The target, a JmjC domain-containing protein: MVERNLFPAKLMGKNARFGHIWRNVYKKHDYQDAHIHPKSQWSYVIYVDVTSRTAFFNPSIHNIQNHFGCTLPQFPLDYKPNLEPGSIIIFPSFLMHMVNSGNEGTTISGNIYMEYS

The starting binder, a nanobody: QVQLVESGGGVVQAGGSLRLSCAASGSLSFRLLDAWYRQAPGNVRRLVAAIFRDDDLANYEDSVRGRFTISRDNAENTVSLQMNSLKPEDTAIYYCNVILMNESLPLLEQSWGQGTQVTVSS

The predicted pose of the binder on its target:
Amino acid sequence: MVERNLFPAKLMGKNARFGHIWRNVYKKHDYQDAHIHPKSQWSYVIYVDVTSRTAFFNPSIHNIQNHFGCTLPQFPLDYKPNLEPGSIIIFPSFLMHMVNSGNEGTTISGNIYMEYS
Amino acid sequence: QVQLVESGGGVVQAGGSLRLSCAASGSLSFRLLDAWYRQAPGNVRRLVAAIFRDDDLANYEDSVRGRFTISRDNAENTVSLQMNSLKPEDTAIYYCNVILMNESLPLLEQSWGQGTQVTVSS
């Protein structure tokens, strides 16, 4: 997801509030299971010194399989962006994702809450 | 958009020192990250050093640890990289990177400098 395509924070009379910022330090075999970030609207990852190994899962894959009886290349199960060190990705907090093993290094993450002022 | 102006690059003999500086203009909000990256010809961009907001811990690439020091001056809205004991392997284009937290779009605003050449001759 590209930052400039994001929904405007004030469109619904809400202001952005940044939550706790945390550091993820990975050893080569470390990974994170599939999860979402509850209660926030946007989450982000900064790939400080590693290449992205984050995979996002298609929330509609069950519907696609139900209607077509198979997976389709046009609607893949996941999205695995290949982002260089120094990159940011911002994504909706409800979007299920995981972090594959294979990199050693640091990412910075946080959640963004949209609240009325 | 925040504009970054890098300075301090140049040609230096091995064992010498340089200080890179990166001044930000048009800044609106809080700085999340200040970093220096470098890229040598034919190679991918790599972290040199980074400072996170309100955190004393700097993150350094292993090859520069103990030789390079990143610092931030919030009053002057600058980030600097002191490079000591320079080696020919440090030859690269150095890029300043700043990430800001904004209350409106873009919520996270990343800016890159245009790059400053550092050349270390043996």
């Amino acid at each position: 997801m590209v930052e400039r395509n994001l929904f405007p924070a004030k469109l619904m009379g809400k202001n952005a509030r940044f939550g706790h910022i945390w550091r993820n330090v990975y050893k080569k075999h470390d990974y994170q299971d599939a999860h979402i970030h509850p209660k926030s609207q946007w989450s982000y990852v900064i790939y400080v010194d590693v290449t992205s190994r984050t995979a996002f899962f298609n929330p509609s894959i069950h519907n696609i399989q139900n209607h077509f009886g198979c997976t389709l290349p046009q609607f893949p199960l996941d999205y695995k962006p290949n982002l260089e060190p120094g990159s940011i990705i911002i994504f909706p907090s409800f979007l299920m994702h995981m972090v594959n093993s294979g990199n050693e290094g640091t990412t910075i993450s946080g959640n963004i809450y949209m609240e009325y002022s | 958009q925040v504009q970054l102006v890098e300075s301090g690059g140049g040609v230096v003999q091995a064992g010498g020192s340089l200080r890179l500086s990166c001044a930000a203009s048009g800044s609106l909000s809080f700085r999340l990250l200040d970093a220096w990256y470098r890229q040598a010809p034919g190679n991918v961009r790599r972290l040199v050093a980074a400072i996170f907001r309100d955190d004393d811990l700097a993150n350094y690439e292993d090859s520069v640890r103990g030789r390079f020091t990143i610092s931030r001056d919030n009053a002057e809205n600058t980030v600097s990289l002191q490079m000591n004991s320079l080696k020919p392997e440090d030859t690269a284009i150095y890029y300043c990177n700043v990430i800001l937290m904004n209350e409106s779009l873009p919520l996270l605003e990343q800016s890159w400098g245009q790059g400053t050449q550092v050349t270390v001759s043996s």

The site is a largely hydrophobic stretch of strands and loops, including target Phe18, Ile21, Tyr44, Ile46 and Ile88, with backbone available for hydrogen bonds at Val48 and Gly86. The nanobody covers it with its three binding loops (CDR1 to CDR3) and part of its framework. Numbering runs sequentially along each chain, not by an antibody scheme.

All structures here are predicted, and all outcomes are computed from their interfaces rather than measured. Each round mutates the best design so far, and only favorable rounds carry forward.

## Round 1: positions 33, 103, 105

Leucine 33 goes to alanine, glutamate 103 to glycine and leucine 105 to serine. The first two only graze the target, while Leu105 rests on target Leu6 and Phe7. The set is computed to be strongly unfavorable, and no reliable pose emerges. Losing Leu105's hydrophobic contact is one plausible cause.

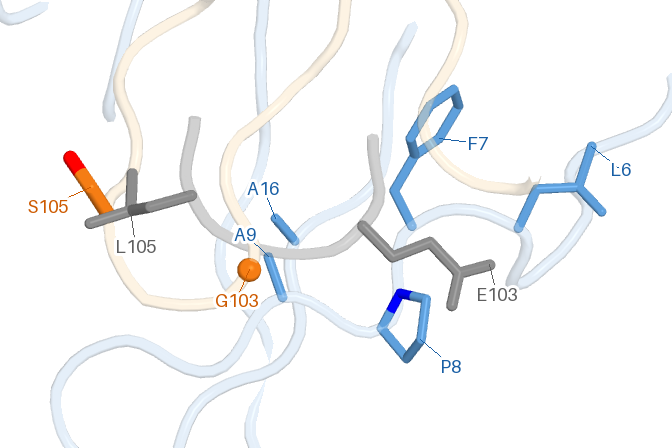
Leucine 105 to serine and glutamate 103 to glycine near target Leu6, Phe7 and Ala16, with old side chains gray, new ones orange and target residues blue. Throughout, dashed lines are the polar contacts of just the one model drawn; the discussion ignores those that don't recur across predictions.

## Round 2: positions 53, 57, 108

The mutations are arginine 53 to lysine, leucine 57 to glycine and leucine 108 to asparagine. Only Leu108 is well engaged, against target Phe18, Tyr44 and Ile90. The result is computed to be neutral. The binder shifts, setting Lys53 on target Ile21 and Asn108 on target Ile88, so new contacts may offset lost ones.

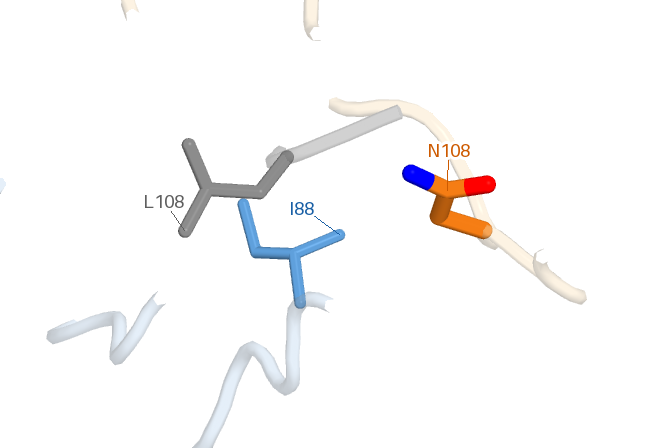
Leucine 108 to asparagine beside target Ile88, with the old binder overlaid on the new pose.

## Round 3: position 52

Phenylalanine 52, which lies against target Arg23 and Ile108, changes to valine. This is computed to be neutral. Valine still reaches target Ile108, suggesting that the ring is dispensable.

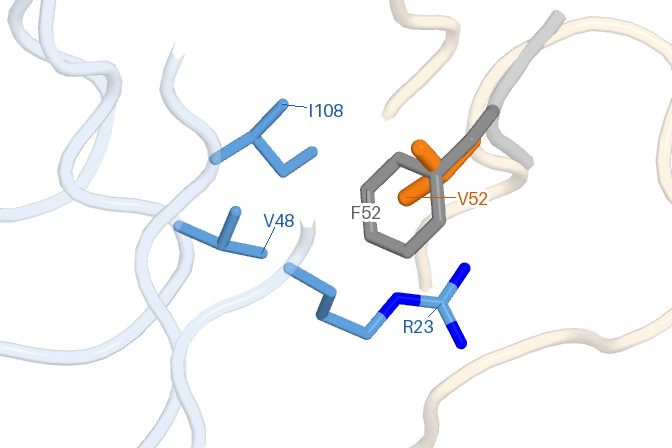
Phenylalanine 52 to valine near target Arg23, Val48 and Ile108.

## Round 4: position 107

Leucine 107 to alanine trims a side chain touching target Ala16 and Ile112. The mutation is computed to be favorable and is kept. Ala107 meets target Phe18 and Ile112, binder Glu103 gains a backbone hydrogen bond with target Ala16, and binder Leu105 reaches target Met114. A smaller residue probably lets CDR3 settle closer.

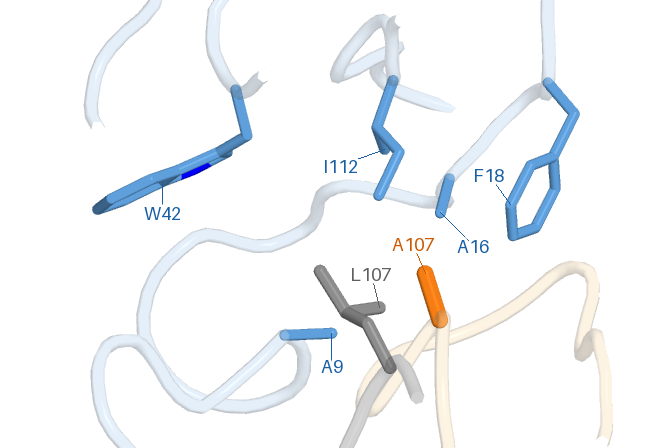
Leucine 107 to alanine among target Ala16, Phe18 and Ile112.

## Round 5: positions 50, 99, 103

This round takes alanine 50 to glycine, isoleucine 99 to lysine and glutamate 103 to aspartate. Ala50 brushes target Val48, Ile99 sits on target Ile46 and Ile88, and Glu103 bonds to target Ala16. Together they are computed to be strongly unfavorable, with no dependable pose. Burying a charge between two isoleucines is the likeliest problem, though it is not tested alone.

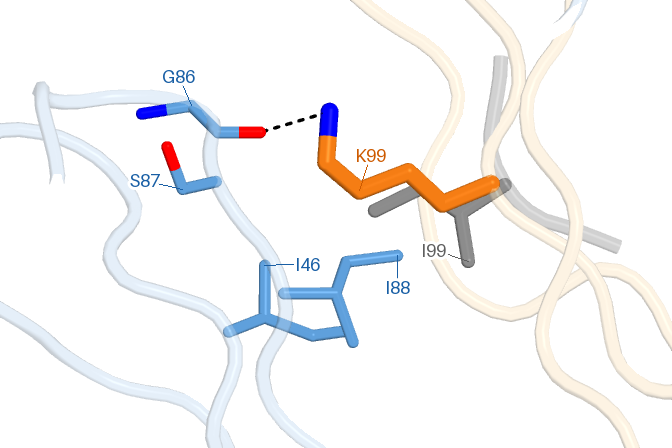
Isoleucine 99 to lysine near target Ile46 and Ile88.

## Round 6: positions 103, 110

Glutamate 103 to proline comes with glutamine 110 to glutamate. The old residues hydrogen-bond to the target backbone at Ala16 and Gly86, respectively. The pair is computed to be strongly unfavorable. Pro103 touches target Phe18 and Glu110 stays on target Ile88, but both bonds vanish. Missing donors could explain this: proline has no backbone NH, and glutamate lacks glutamine's amide.

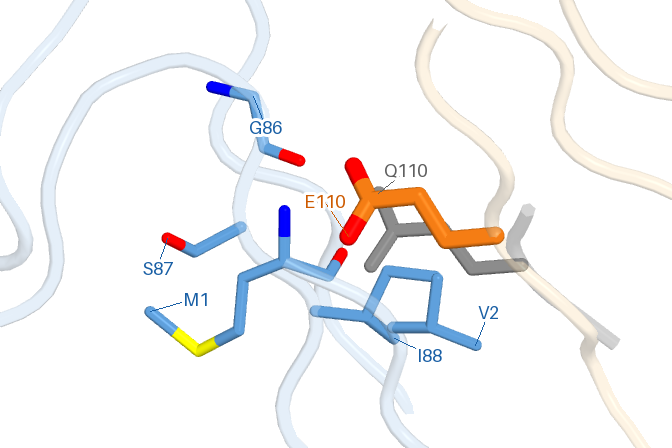
Glutamine 110 to glutamate beside target Gly86 and Ile88.

## Round 7: positions 32, 106, 107

Leucine 32 changes to phenylalanine, proline 106 to serine and alanine 107 to asparagine. Leu32 contacts target Ile21 and Ile46, Pro106 has no lasting partner, and Ala107 contacts target Phe18 and Ile112. The combination is computed to be strongly unfavorable, and the binder cannot be placed confidently. Crowding, a looser loop or buried polarity could each contribute.

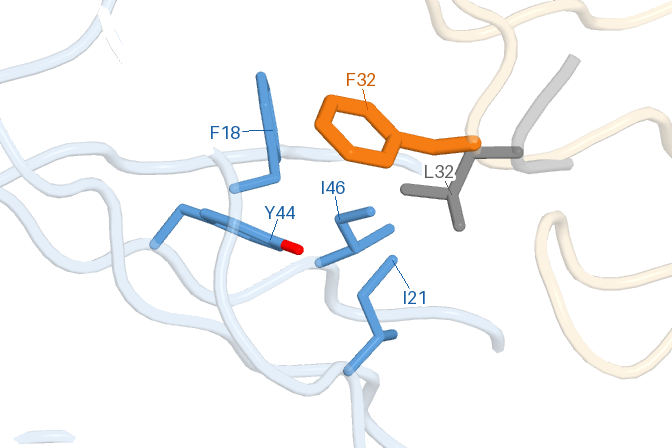
Leucine 32 to phenylalanine near target Ile21, Tyr44 and Ile46.

## Round 8: positions 108, 110

Next come leucine 108 to isoleucine and glutamine 110 to tryptophan. Leu108 lies against target Phe18, Tyr44, Ile90 and Ile112, while Gln110 bonds to target Gly86 and touches target Ile88. The pair is computed to be favorable, and both carry forward.

Trp110 spreads across target Asn5, Leu6, Phe7 and Ile88, and binder Ile108 retains target Phe18 and Tyr44. Backbone hydrogen bonds now join binder residues 106, 108 and 110 to target Ala9, Phe7 and Asn5, respectively. This strand-like pairing may explain the gain, though neither mutation can be credited separately.

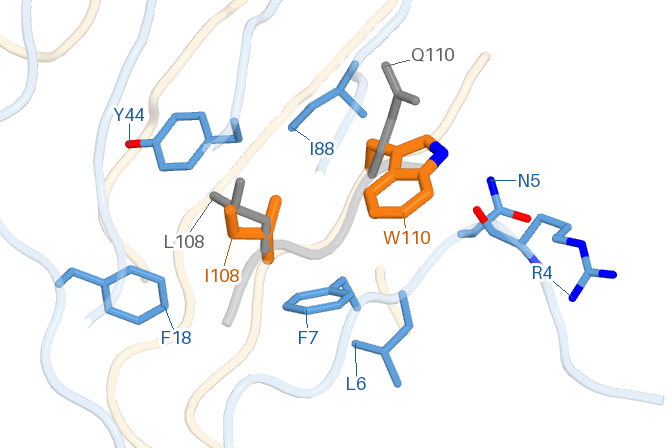
Leucine 108 to isoleucine and glutamine 110 to tryptophan near target Asn5, Phe7, Phe18 and Ile88.

## Round 9: position 102

Asparagine 102, which only skims target Phe18, goes to tyrosine. The effect is computed to be neutral. Tyrosine makes the same glancing contact, so its ring apparently finds little to hold.

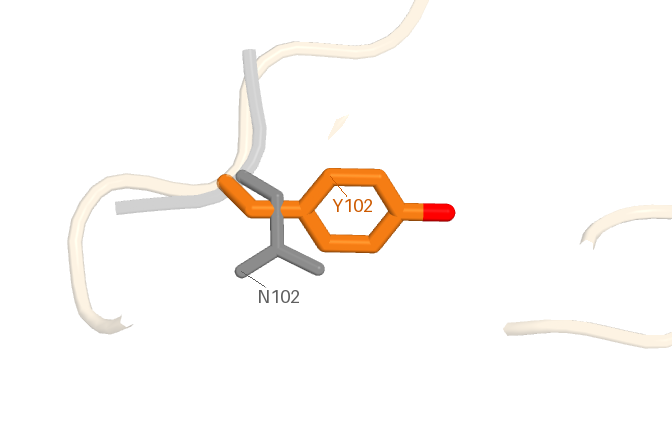
Asparagine 102 to tyrosine, with no target residue close enough to draw.

## Round 10: position 97

Asparagine 97 to leucine replaces a residue just within reach of target Gly86. The swap is computed to be neutral. Leucine rests on that glycine, but binder Phe30, Leu32 and Ile99 each lose a contact, perhaps cancelling any benefit.

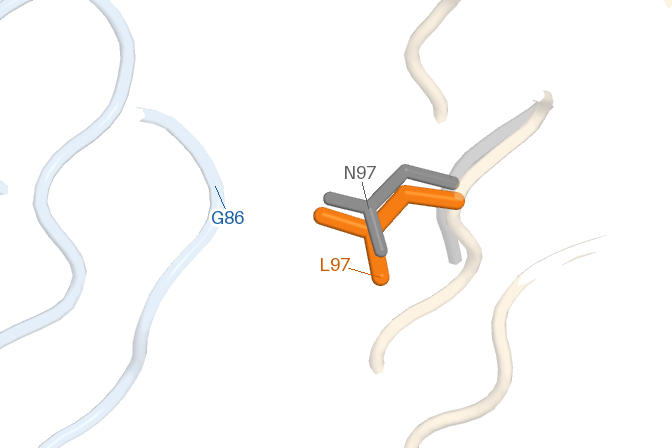
Asparagine 97 to leucine beside target Gly86.

## Round 11: positions 32, 101, 110

Leucine 32 goes to valine, methionine 101 to serine and tryptophan 110 to phenylalanine. Between them, the first two cover target Phe18, Ile21, Tyr44 and Ile46, while Trp110 lies along target Asn5 to Phe7. This set is computed to be strongly unfavorable. The binder moves, Ser101 hardly reaches the target, and Phe110 sits on target Ile46 and Ile88 without the bonds to target Asn5. Shrinking all three probably leaves the surface poorly filled.

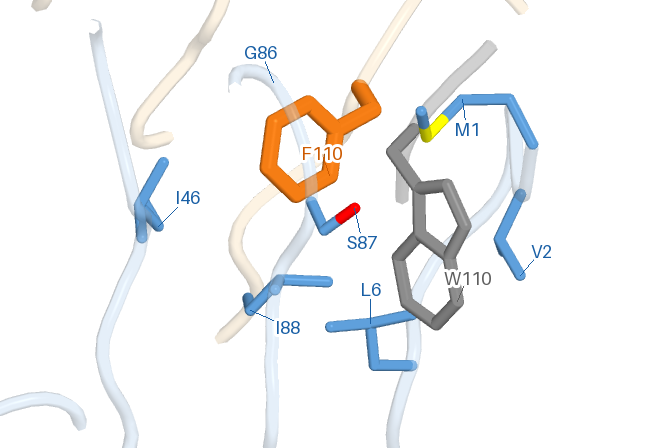
Tryptophan 110 to phenylalanine near target Leu6, Ile46 and Ile88.

## Round 12: position 55

Aspartate 55, which forms a salt bridge with target Arg23, changes to serine. The outcome is computed to be neutral. Serine has no lasting contact, suggesting that the bridge adds little, as is common when water competes for the charges.

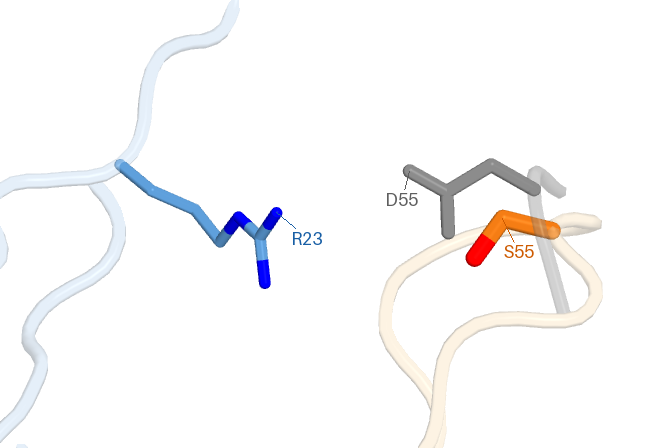
Aspartate 55 to serine beside target Arg23.

## Round 13: positions 52, 53, 97

The mutations are phenylalanine 52 to valine, arginine 53 to lysine and asparagine 97 to arginine. Phe52 touches target Arg23, Val48, Thr106 and Ile108, Arg53 touches target Ile21, and Asn97 grazes target Gly86. The trio is computed to be favorable and joins the best design so far.

Val52 keeps target Val48 and Ile108, Lys53 keeps target Ile21, and Arg97 hydrogen-bonds to the backbone of target Gly86. Arginine's reach is a tempting explanation, since the other two mutations appeared in neutral rounds, but no variant isolates it.

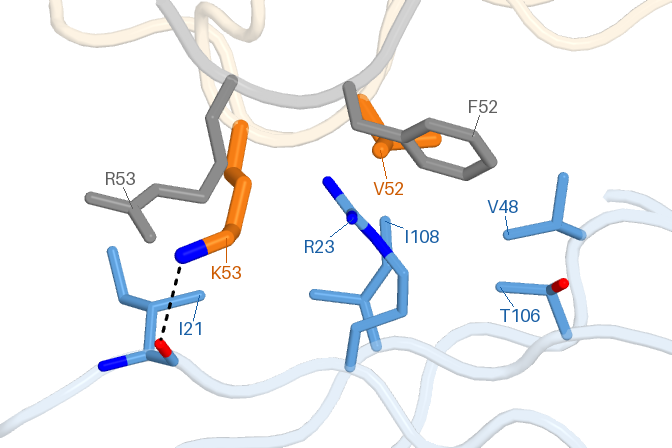
Phenylalanine 52 to valine and arginine 53 to lysine near target Ile21, Val48 and Ile108.

## Round 14: position 108

Binder isoleucine 108 changes to alanine. The isoleucine touches target Phe18 and Tyr44 and pairs its backbone with target Phe7. The change is computed to be strongly unfavorable. Alanine only brushes target Ile88 and Ile90, the backbone bond disappears, and the binder shifts. Since asparagine was tolerated in an earlier combination, size may matter more here than hydrophobicity alone.

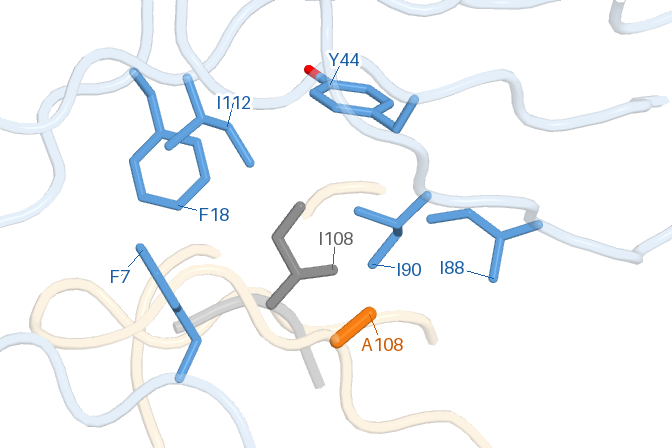
Isoleucine 108 to alanine among target Phe7, Phe18, Tyr44 and Ile88.

## Round 15: position 109

Glutamate 109, resting on target Leu6, goes to leucine. This is computed to be neutral. Leucine keeps the same contact, so the charge seems unimportant.

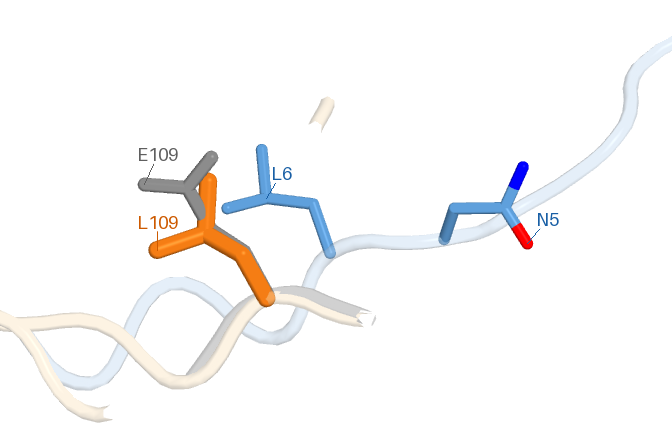
Glutamate 109 to leucine beside target Asn5 and Leu6.

## Round 16: positions 30, 99, 103

Phenylalanine 30 changes to leucine, isoleucine 99 to methionine and glutamate 103 to lysine. Phe30 contacts target Ile21, Ile99 contacts target Ile46 and Ile88, and Glu103 contacts target Phe18. The result is computed to be strongly unfavorable. With no trustworthy pose, the contacts cannot tell us why.

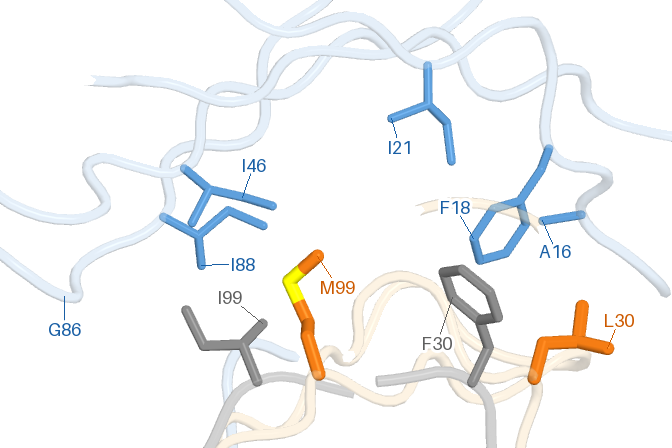
Isoleucine 99 to methionine and phenylalanine 30 to leucine near target Ile21, Ile46 and Ile88.

## Round 17: positions 32, 109

Leucine 32 to phenylalanine is paired with glutamate 109 to alanine. Leu32 sits on target Ile21, Tyr44 and Ile46, and Glu109 on target Leu6. The pair is computed to be unfavorable. Phe32 adds target Phe18, but Ala109 disengages, and binder Met101, Glu103 and Pro106 each lose a contact. The ring may crowd CDR3, although the alanine could also contribute.

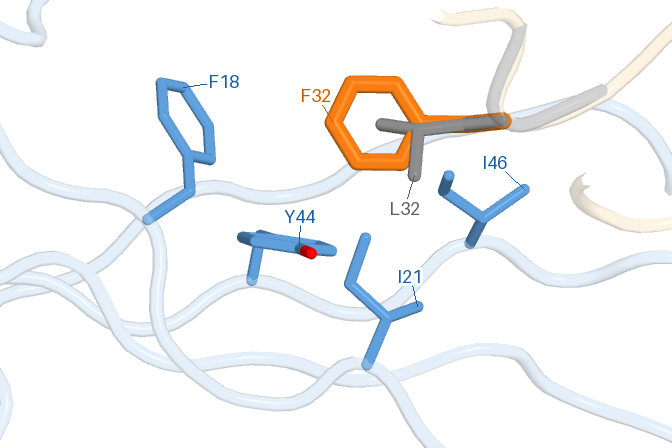
Leucine 32 to phenylalanine among target Phe18, Ile21, Tyr44 and Ile46.

## Round 18: position 99

Isoleucine 99, lying against target Ile46 and Ile88, goes to threonine. This single mutation is computed to be strongly unfavorable. Threonine scarcely reaches either residue, the pose changes, and binder Tyr37 loses its hold on target Pro85 and Gly86. Threonine is branched like isoleucine but smaller and polar, so a snug hydrophobic fit probably anchors this region.

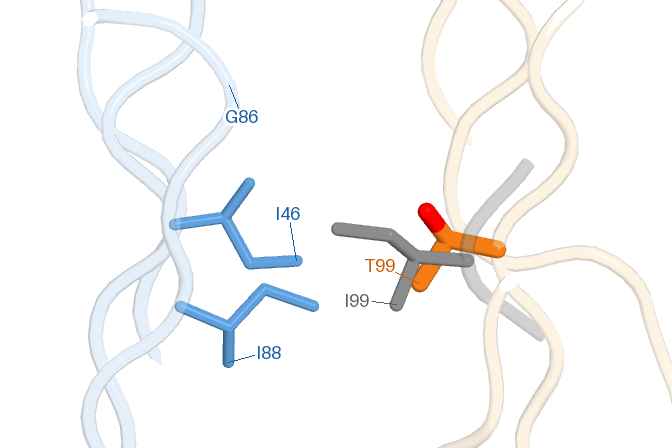
Isoleucine 99 to threonine near target Ile46, Gly86 and Ile88.

## Round 19: positions 53, 97, 106

Lysine 53 goes to leucine, arginine 97 to threonine and proline 106 to tryptophan. Lys53 touches target Ile21, Arg97 bonds to target Gly86, and Pro106 nestles against target Ala9, Ala16 and Phe18. The set is computed to be strongly unfavorable. Leu53 adds target Ile108, Thr97 loses contact, and Trp106 keeps its backbone bond but leaves target Phe18 and meets target Lys10. Losing proline's fit or arginine's bond could be responsible.

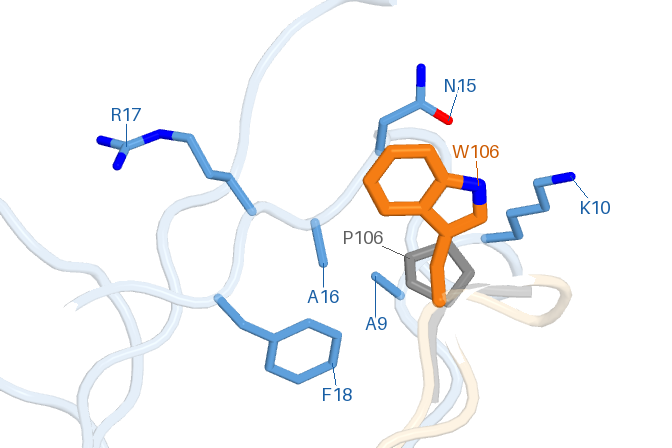
Proline 106 to tryptophan near target Ala9, Lys10, Ala16 and Phe18.

## What the predictions favor

The best design overall: QVQLVESGGGVVQAGGSLRLSCAASGSLSFRLLDAWYRQAPGNVRRLVAAIVKDDDLANYEDSVRGRFTISRDNAENTVSLQMNSLKPEDTAIYYCRVILMNESLPAIEWSWGQGTQVTVSS

It carries phenylalanine 52 to valine, arginine 53 to lysine, asparagine 97 to arginine, leucine 107 to alanine, leucine 108 to isoleucine and glutamine 110 to tryptophan. It is computed to be far more favorable than the start, with a confidently predicted interface.

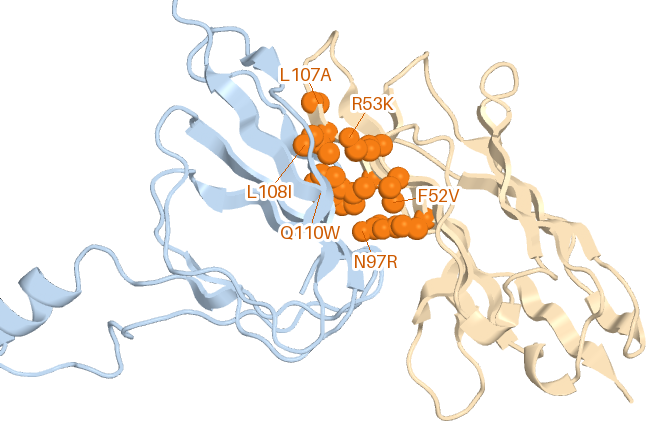
The final complex, with the target pale blue, the binder pale orange and side chains that differ from the start as orange spheres.

The predictions favor a CDR3 that fills the target's hydrophobic surface while pairing with its backbone from Asn5 to Ala9. Single mutations give the clearest evidence: isoleucine at binder position 99 against target Ile46 and Ile88, a small residue at 107, and more bulk than alanine at 108, facing target Phe18 and Tyr44. Combined mutations also support binder Trp110 for broad coverage, Pro106 for loop shape, Leu32 for a medium-sized hydrophobic fit, and Arg97 to join framework Tyr37 in bonding to target Gly86.

Binder positions 52, 55, 102 and 109 each tolerate a quite different side chain. The predictions argue against a small polar residue at 99 or alanine at 108 and, less certainly, against charge at 99, extra bulk at 32 or 106, and mutations that break CDR3's hydrogen bonds to the target backbone.